Shaping a helical minibinder against a Sulfurospirillum DUF309 protein

We start with an 86-residue minibinder that lays its second helix across a helical face of our target, a DUF309 domain-containing protein from Sulfurospirillum. The structures and binding effects here are all predictions, and they may be mistaken.

Here is the target: MKKNIEEFSTLLVKDEFVEAHEVLEDLWREWKNTPIKRDESFILKGLINGATALALDKLKREEASKQVWATFLKYEPLIETITSQYTPLYKKAQKLLHVKVANTKIKS

And here is the starting design: QELLERIKRAVRRLRALLEELEERRENADDDDDDEEEELEDDIQLALAKAIIYLALLGGSDQTYALYQLFSELYAEFKKKKEELKQ

Predicted complex (target, then binder):
């Protein structure tokens, strides 16, 4: 669990966005189907969509990139409102996504 | 080979999500908007993943056929979604 969230940020630093969006997907699907984890799973959904948007931008798929970036923005506030032992890791990933997106056309 | 399996998985997920969306709309009252929105988000993600894997695999005839199918299904979905807003 903790290792997958740490690896997500490591992959973002390396600009390996395809791998980043995949590293959380199994965890997200497990948590969305686990009642006590379901609310927190939306944080993972947001992070996955953020990495997916960066991957799409790198492939010059600007319209699709903007659509899934909007999903990240939609669930991003849950990082502040849901209490989790992983909150520091979510905030690190959130920061990295915003650092990376500043160099893209998603924000135009 | 691994990319092709990822494309196939994305196709299966997209098709299943679209079928679930149609079922919800057949039975939907106004109260189901939140579940439909989550489903629409998941459909967008499935299409996005297929686009990524198709782009990485390159342009074989089979790859283009799968891409065409995804694009047509998603265009139909967006048209249907827009009609419901009006």
């Amino acid at each position: 669990m903790k290792k997958n969230i740490e690896e997500f940020s490591t992959l973002l630093v390396k600009d390996e966005f395809v791998e980043a969006h995949e590293v959380l997907e199994d965890l997200w699907r497990e948590w969305k189907n686990t009642p006590i984890k379901r609310d927190e799973s939306f944080i993972l959904k947001g992070l996955i969509n953020g990495a997916t948007a960066l991957a799409l931008d790198k492939l010059k798929r600007e319209e699709a990139s903007k659509q899934v970036w909007a999903t990240f923005l939609k669930y991003e506030p849950l990082i502040e409102t849901i209490t989790s032992q992983y909150t520091p890791l979510y905030k690190k990933a959130q920061k990295l996504l915003h650092v990376k997106v500043a160099n893209t056309k998603i924000k135009s | 080979q691994e990319l092709l399996e990822r494309i196939k998985r994305a196709v299966r997920r997209l098709r299943a999500l679209l079928e679930e969306l149609e079922e919800r709309r057949e039975n939907a009252d106004d109260d189901d908007d939140d579940e439909e929105e989550e489903l629409e988000d998941d459909i967008q993600l499935a299409l996005a993943k297929a686009i990524i894997y198709l782009a990485l695999l390159g342009g074989s005839d089979q790859t283009y056929a799968l891409y065409q199918l995804f694009s047509e299904l998603y265009a139909e979905f967006k048209k249907k979604k827009e009609e419901l807003k009006q």

At one end of that helix, the binder's acidic E37, E38, D41 and D42 meet the target's basic K32, R38, K45 and K74. In the middle, binder L45 rests against target W28, I48 and T52. Farther along, binder I51, I52, A55 and L56 cover a largely hydrophobic patch that includes target V18, L56 and L59. Binder K49 and Y53, with R6 and R13 from the first helix, face a polar strip of target H21, E22, E25 and R29. Each trial mutates the working design, the best we have so far.

We begin with Q to W at position 44 and Y to M at position 53, which together are expected to weaken the complex. Tryptophan leans on target Q67, which the glutamine only grazed. Methionine, however, gives up the tyrosine's packing against target H21 and its hydrogen bond to E22, and binder K49 also loses its hydrogen bond to H21. Either mutation could be responsible, and we keep neither.

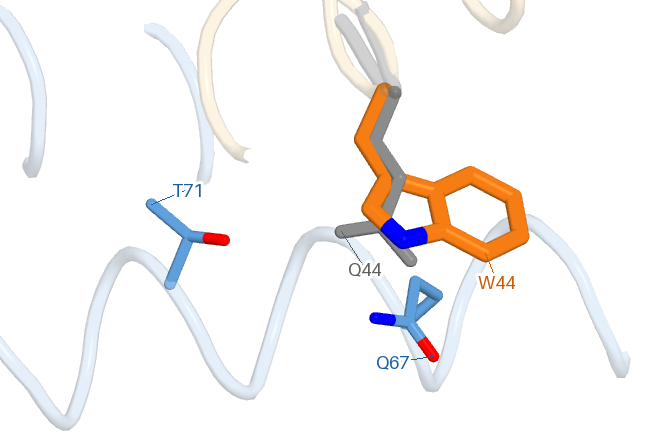
Q to W at position 44 beside target Q67 and T71, with the old side chain gray, the new one orange and target residues blue. Each close-up shows one of several predicted models, with close polar atoms joined by dashes; the discussion ignores those that don't recur across predictions.

Next come L to F at position 45 and K to L at position 78, and predicted affinity turns out about the same. Phenylalanine keeps the leucine's contacts with target W28, I48 and T52 and extends to H21 and E25. Position 78, in the third helix, stays clear of the target. There seems to be room for a ring at 45, but the pair brings no evident gain and is set aside.

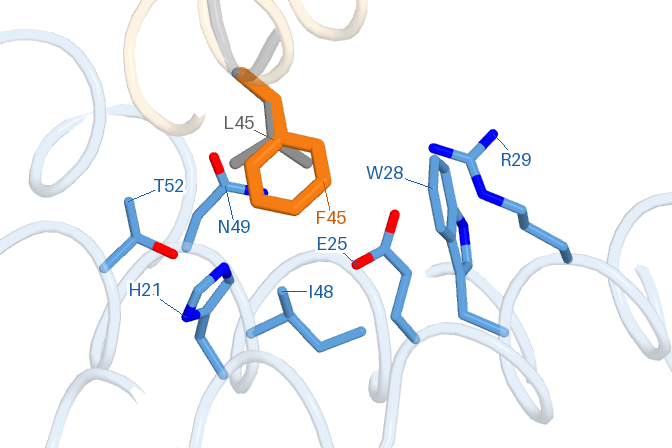
L to F at position 45, with target H21, E25, W28, I48 and T52.

The variant with D to N at position 41, I to L at 52, L to T at 56 and Y to F at 74 is predicted to bind less avidly than the working design. Neutral asparagine loses the salt bridges to target K45 and K74 and the hydrogen bond to Y75. Leucine at 52 preserves the old contacts, threonine lets go of target V18, and position 74 loses a marginal touch on target Q67. The missing charge is a plausible cause, though not an isolated one. We drop all four.

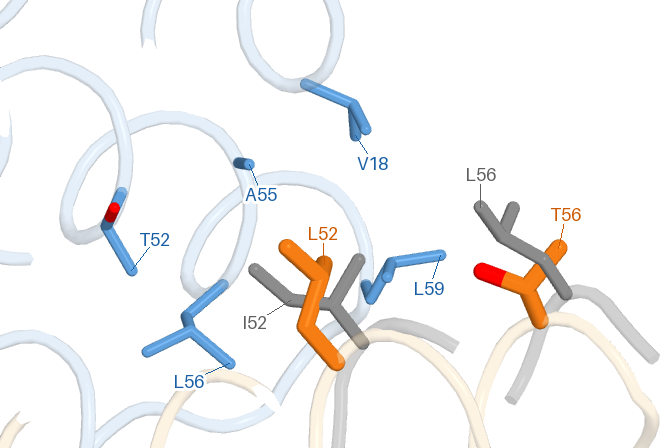
I to L at position 52 and L to T at 56, with target V18, A55, L56 and L59.

Now take R to H at position 13, which is expected to loosen the complex. The arginine lies against target R29 despite their like charges, whereas the shorter histidine makes no lasting contact. Binder D41 also loses its salt bridge to target K45, and binder K49 its hydrogen bond to H21. The arginine's reach may help seat the binder, and it stays.

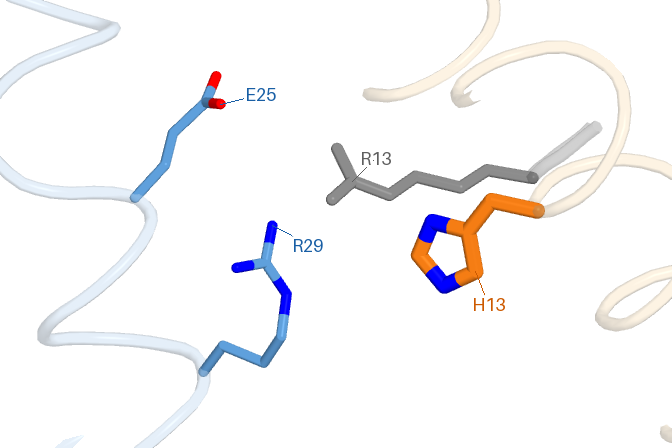
R to H at position 13, with target E25 and R29.

After E to P at position 38, D to N at 42, K to F at 49 and I to L at 51, computed affinity turns out far lower. The model cannot place this binder with confidence, so we have no new contacts to read. The mutations remove acids that paired with target R38, K32 and K45 and a lysine that paired with E25, and proline can disrupt a helix. We cannot divide the blame, and the set is discarded.

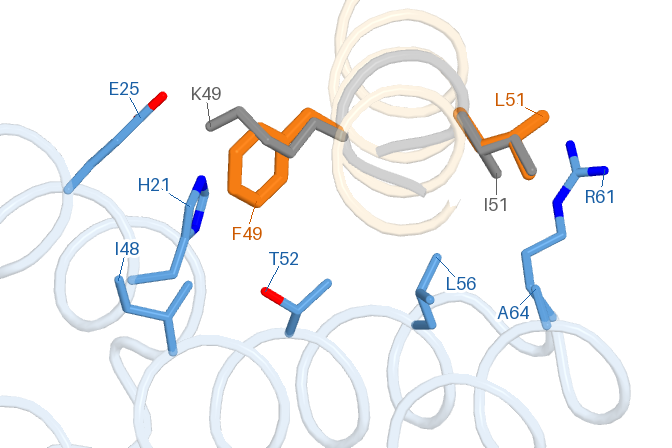
K to F at position 49 and I to L at 51, with target H21, E25, L56 and R61.

The variant with D to E at position 41 is predicted to bind more avidly. Glutamate retains the salt bridges to target K45 and K74 and the hydrogen bond to Y75, and now packs against K74 and Y75 as well. Binder Y53 also picks up target V18. The extra methylene presumably improves the fit while preserving the charge these lysines favor. This becomes the working design.

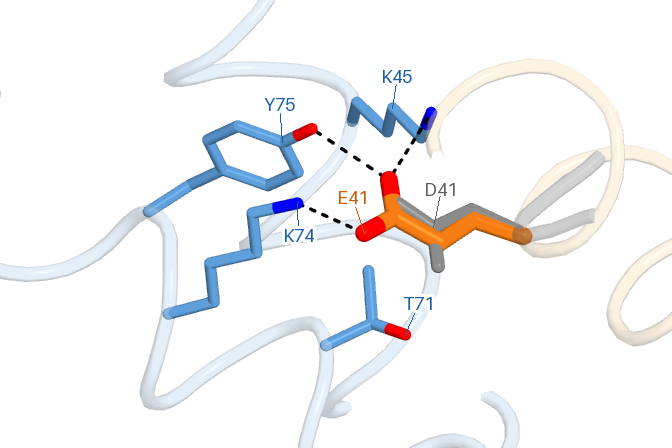
D to E at position 41, with target K45, T71, K74 and Y75.

E to Q at position 37 with I to Y at 52 is expected to weaken the complex. Glutamine cannot sustain the salt bridge to target K74. Tyrosine touches target A55 but leaves target L56, and the binder's own L56 slips off V18. Lost charge and awkward bulk are both candidates, and we keep neither mutation.

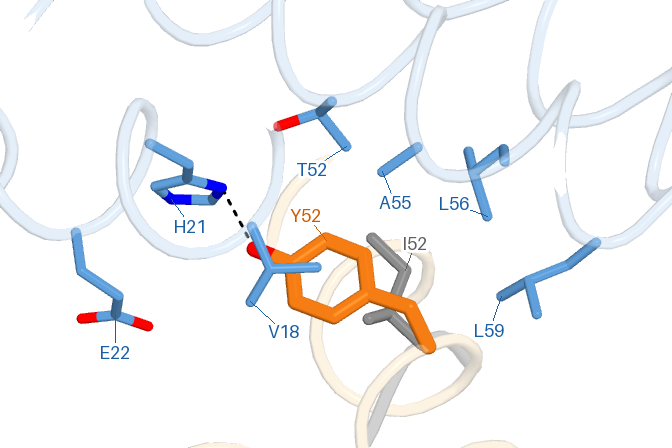
I to Y at position 52, with target V18, A55, L56 and L59.

With E to D at position 76, predicted affinity comes out essentially unchanged. Neither acid engages the target from this spot in the third helix, so the working design stands.

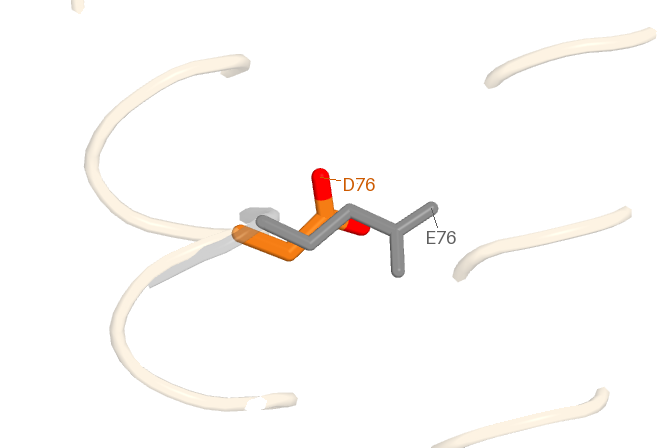
E to D at position 76, with no target residue near enough to draw.

The variant with I to V at position 51 and Y to L at 53 is predicted to bind about as well as the working design. Valine only skims target L56 and R61, and leucine loses the hydrogen bond to target E22. Meanwhile binder R6 gains a salt bridge to E22, and binder L45 reaches target H21 and N49, perhaps in compensation. The tyrosine's hydrogen bond thus looks dispensable here, but we leave the design as it is.

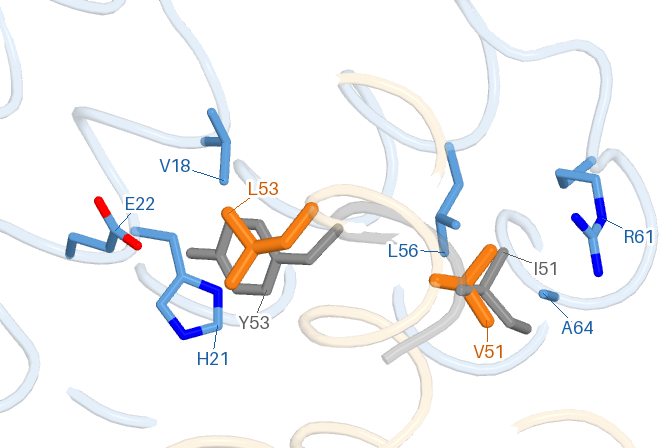
I to V at position 51 and Y to L at 53, with target V18, E22, L56 and R61.

R to Y at position 6 with Q to I at 44 is expected to make a weaker complex. In the working design, R6 pairs with target E19 and lies against E22, while tyrosine merely brushes E22. Isoleucine stays as loosely engaged with target Q67 and V68 as the glutamine. We pass on the pair.

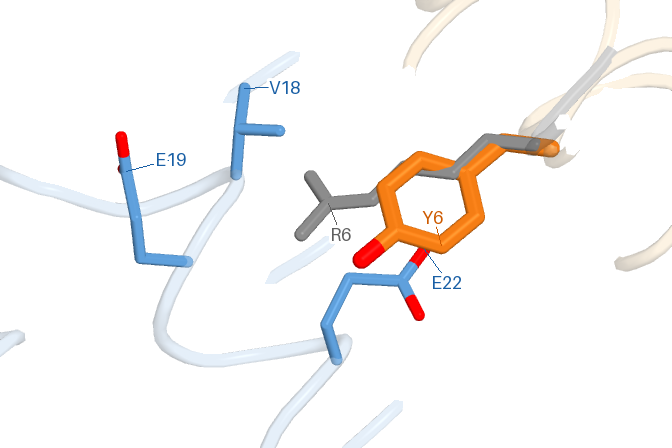
R to Y at position 6, from the double mutant, with target V18, E19 and E22.

Following R to Y at position 6 alone, modelled affinity turns out lower. The salt bridge to target E19 disappears again, as does one between binder K49 and target E22. This mutation is enough to do harm, probably because these glutamates favor a positive partner. We retain the arginine.

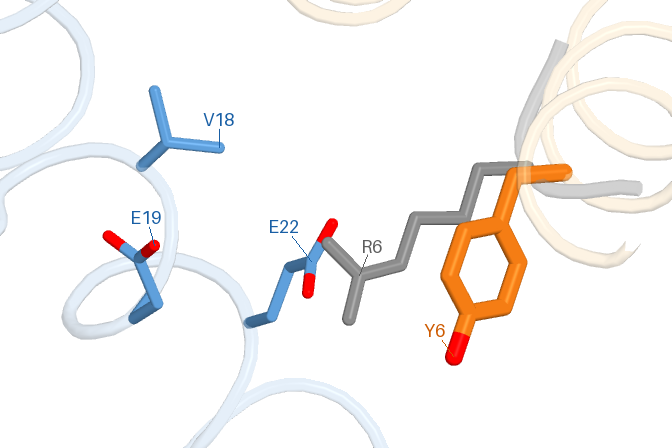
R to Y at position 6 on its own, with target V18, E19 and E22.

The variant with E to D at position 38 and L to I at 45 is predicted to hold the target less tightly. Aspartate keeps the salt bridge to target R38 and adds others to K32 and K45. Isoleucine, branched close to the backbone, shifts from target W28 and I48 toward H21 and N49. The added salt bridges may not make up for that lost hydrophobic packing. Neither mutation goes forward.

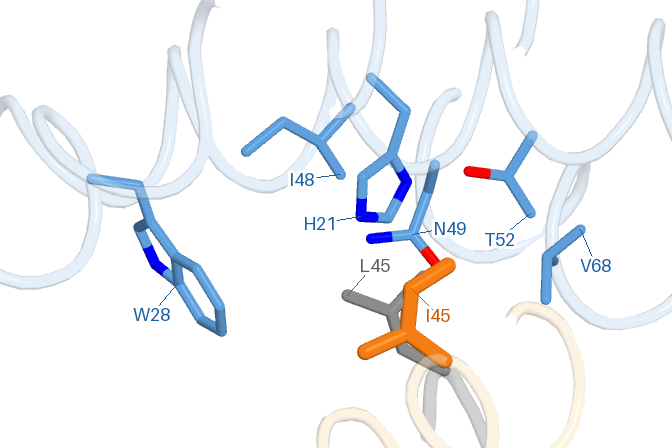
L to I at position 45, with target H21, W28, I48, N49 and T52.

V to L at position 11 with Q to R at 44 is expected to strengthen the complex. Arginine packs against target Q67 and hydrogen bonds to it, where glutamine hardly reached. A long side chain with a polar tip seems suited to this spot, although L11, which makes no steady target contact, could help within the binder. We carry both forward.

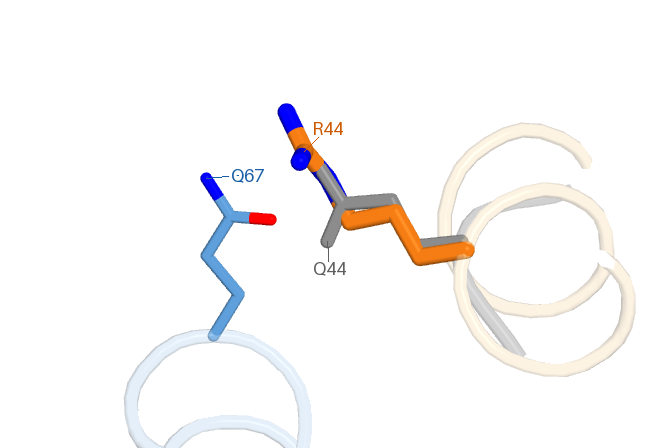
Q to R at position 44, with target Q67.

After R to K at position 6, I to L at 7, R to V at 24 and D to A at 31, predicted affinity turns out higher. Lysine keeps the positive charge and moves the salt bridge from target E19 to E22, while binder K49 and Y53 each lose a contact with E22. The other mutated positions sit away from the target, so the contacts do not clearly explain the gain. All four join the working design.

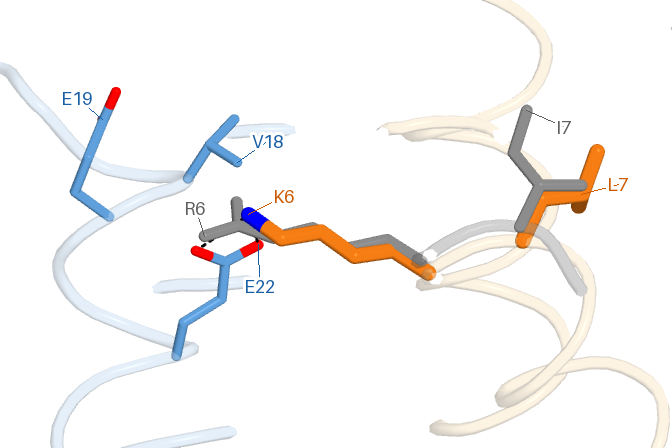
R to K at position 6 and I to L at 7, with target V18, E19 and E22.

The variant with R to F at position 13, R to T at 44, K to R at 49 and Y to V at 53 is predicted to bind far less avidly. Phenylalanine forfeits the salt bridge R13 now makes with target E25, threonine retreats from Q67, and valine loses E22. Arginine at 49 still pairs with target E25 but brings its charge near R29. These setbacks probably add up, and we keep none of the mutations.

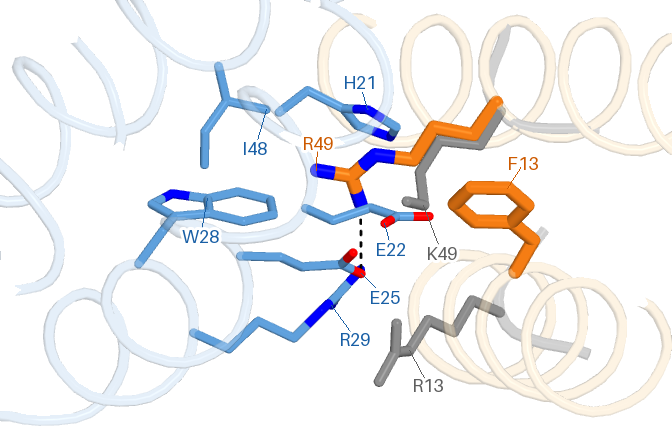
R to F at position 13 and K to R at 49, with target H21, E22, E25 and R29.

K to V at position 49 with G to P at 59 is expected to tighten the complex. Valine stays against target H21 but surrenders the hydrogen bond to it and the salt bridge to E25. Proline sits in a binder loop, away from the target. The contacts do not account for the improvement. Perhaps proline stiffens the loop, or binder R13 is partner enough for E25. We keep both.

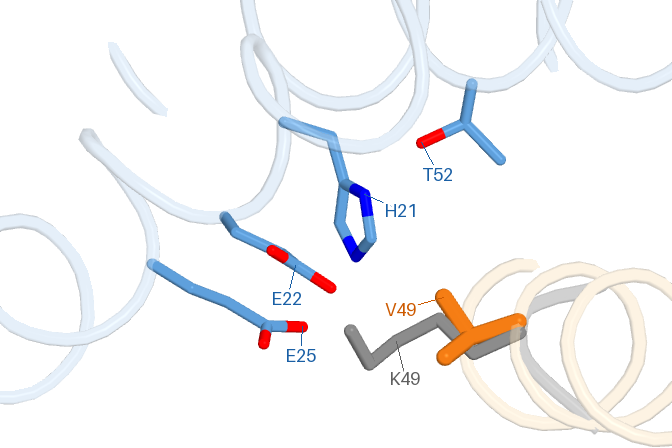
K to V at position 49, with target H21, E22 and E25.

That gives us the best design overall, predicted to bind far better than the start, with a confidently modelled interface: QELLEKLKRALRRLRALLEELEEVRENADDADDDEEEELEEDIRLALAVAIIYLALLGPSDQTYALYQLFSELYAEFKKKKEELKQ

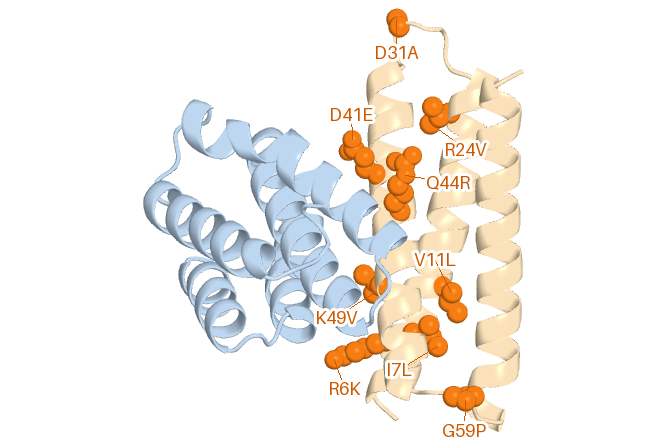
The final complex, with the target pale blue, the binder pale orange and side chains that differ from the start as orange spheres.

So what does this target want? The predictions favor acids at binder positions 37, 38, 41 and 42, facing its lysines and arginine, with glutamate at 41 the one gain traced to a single mutation. They favor leucine at 45, though phenylalanine appears tolerated, and aliphatic side chains at 51, 52, 55 and 56 over the hydrophobic patch. Along the polar strip they favor positive residues at 6 and 13, while 49 can be a small hydrophobic residue and 53 need not be tyrosine. Arginine at 44, against target Q67, belongs to a favorable pair. They argue against tyrosine at 6 and histidine at 13 and, less certainly because those mutations came in groups, against neutralizing the acids or placing proline at 38, isoleucine at 45 or tyrosine at 52.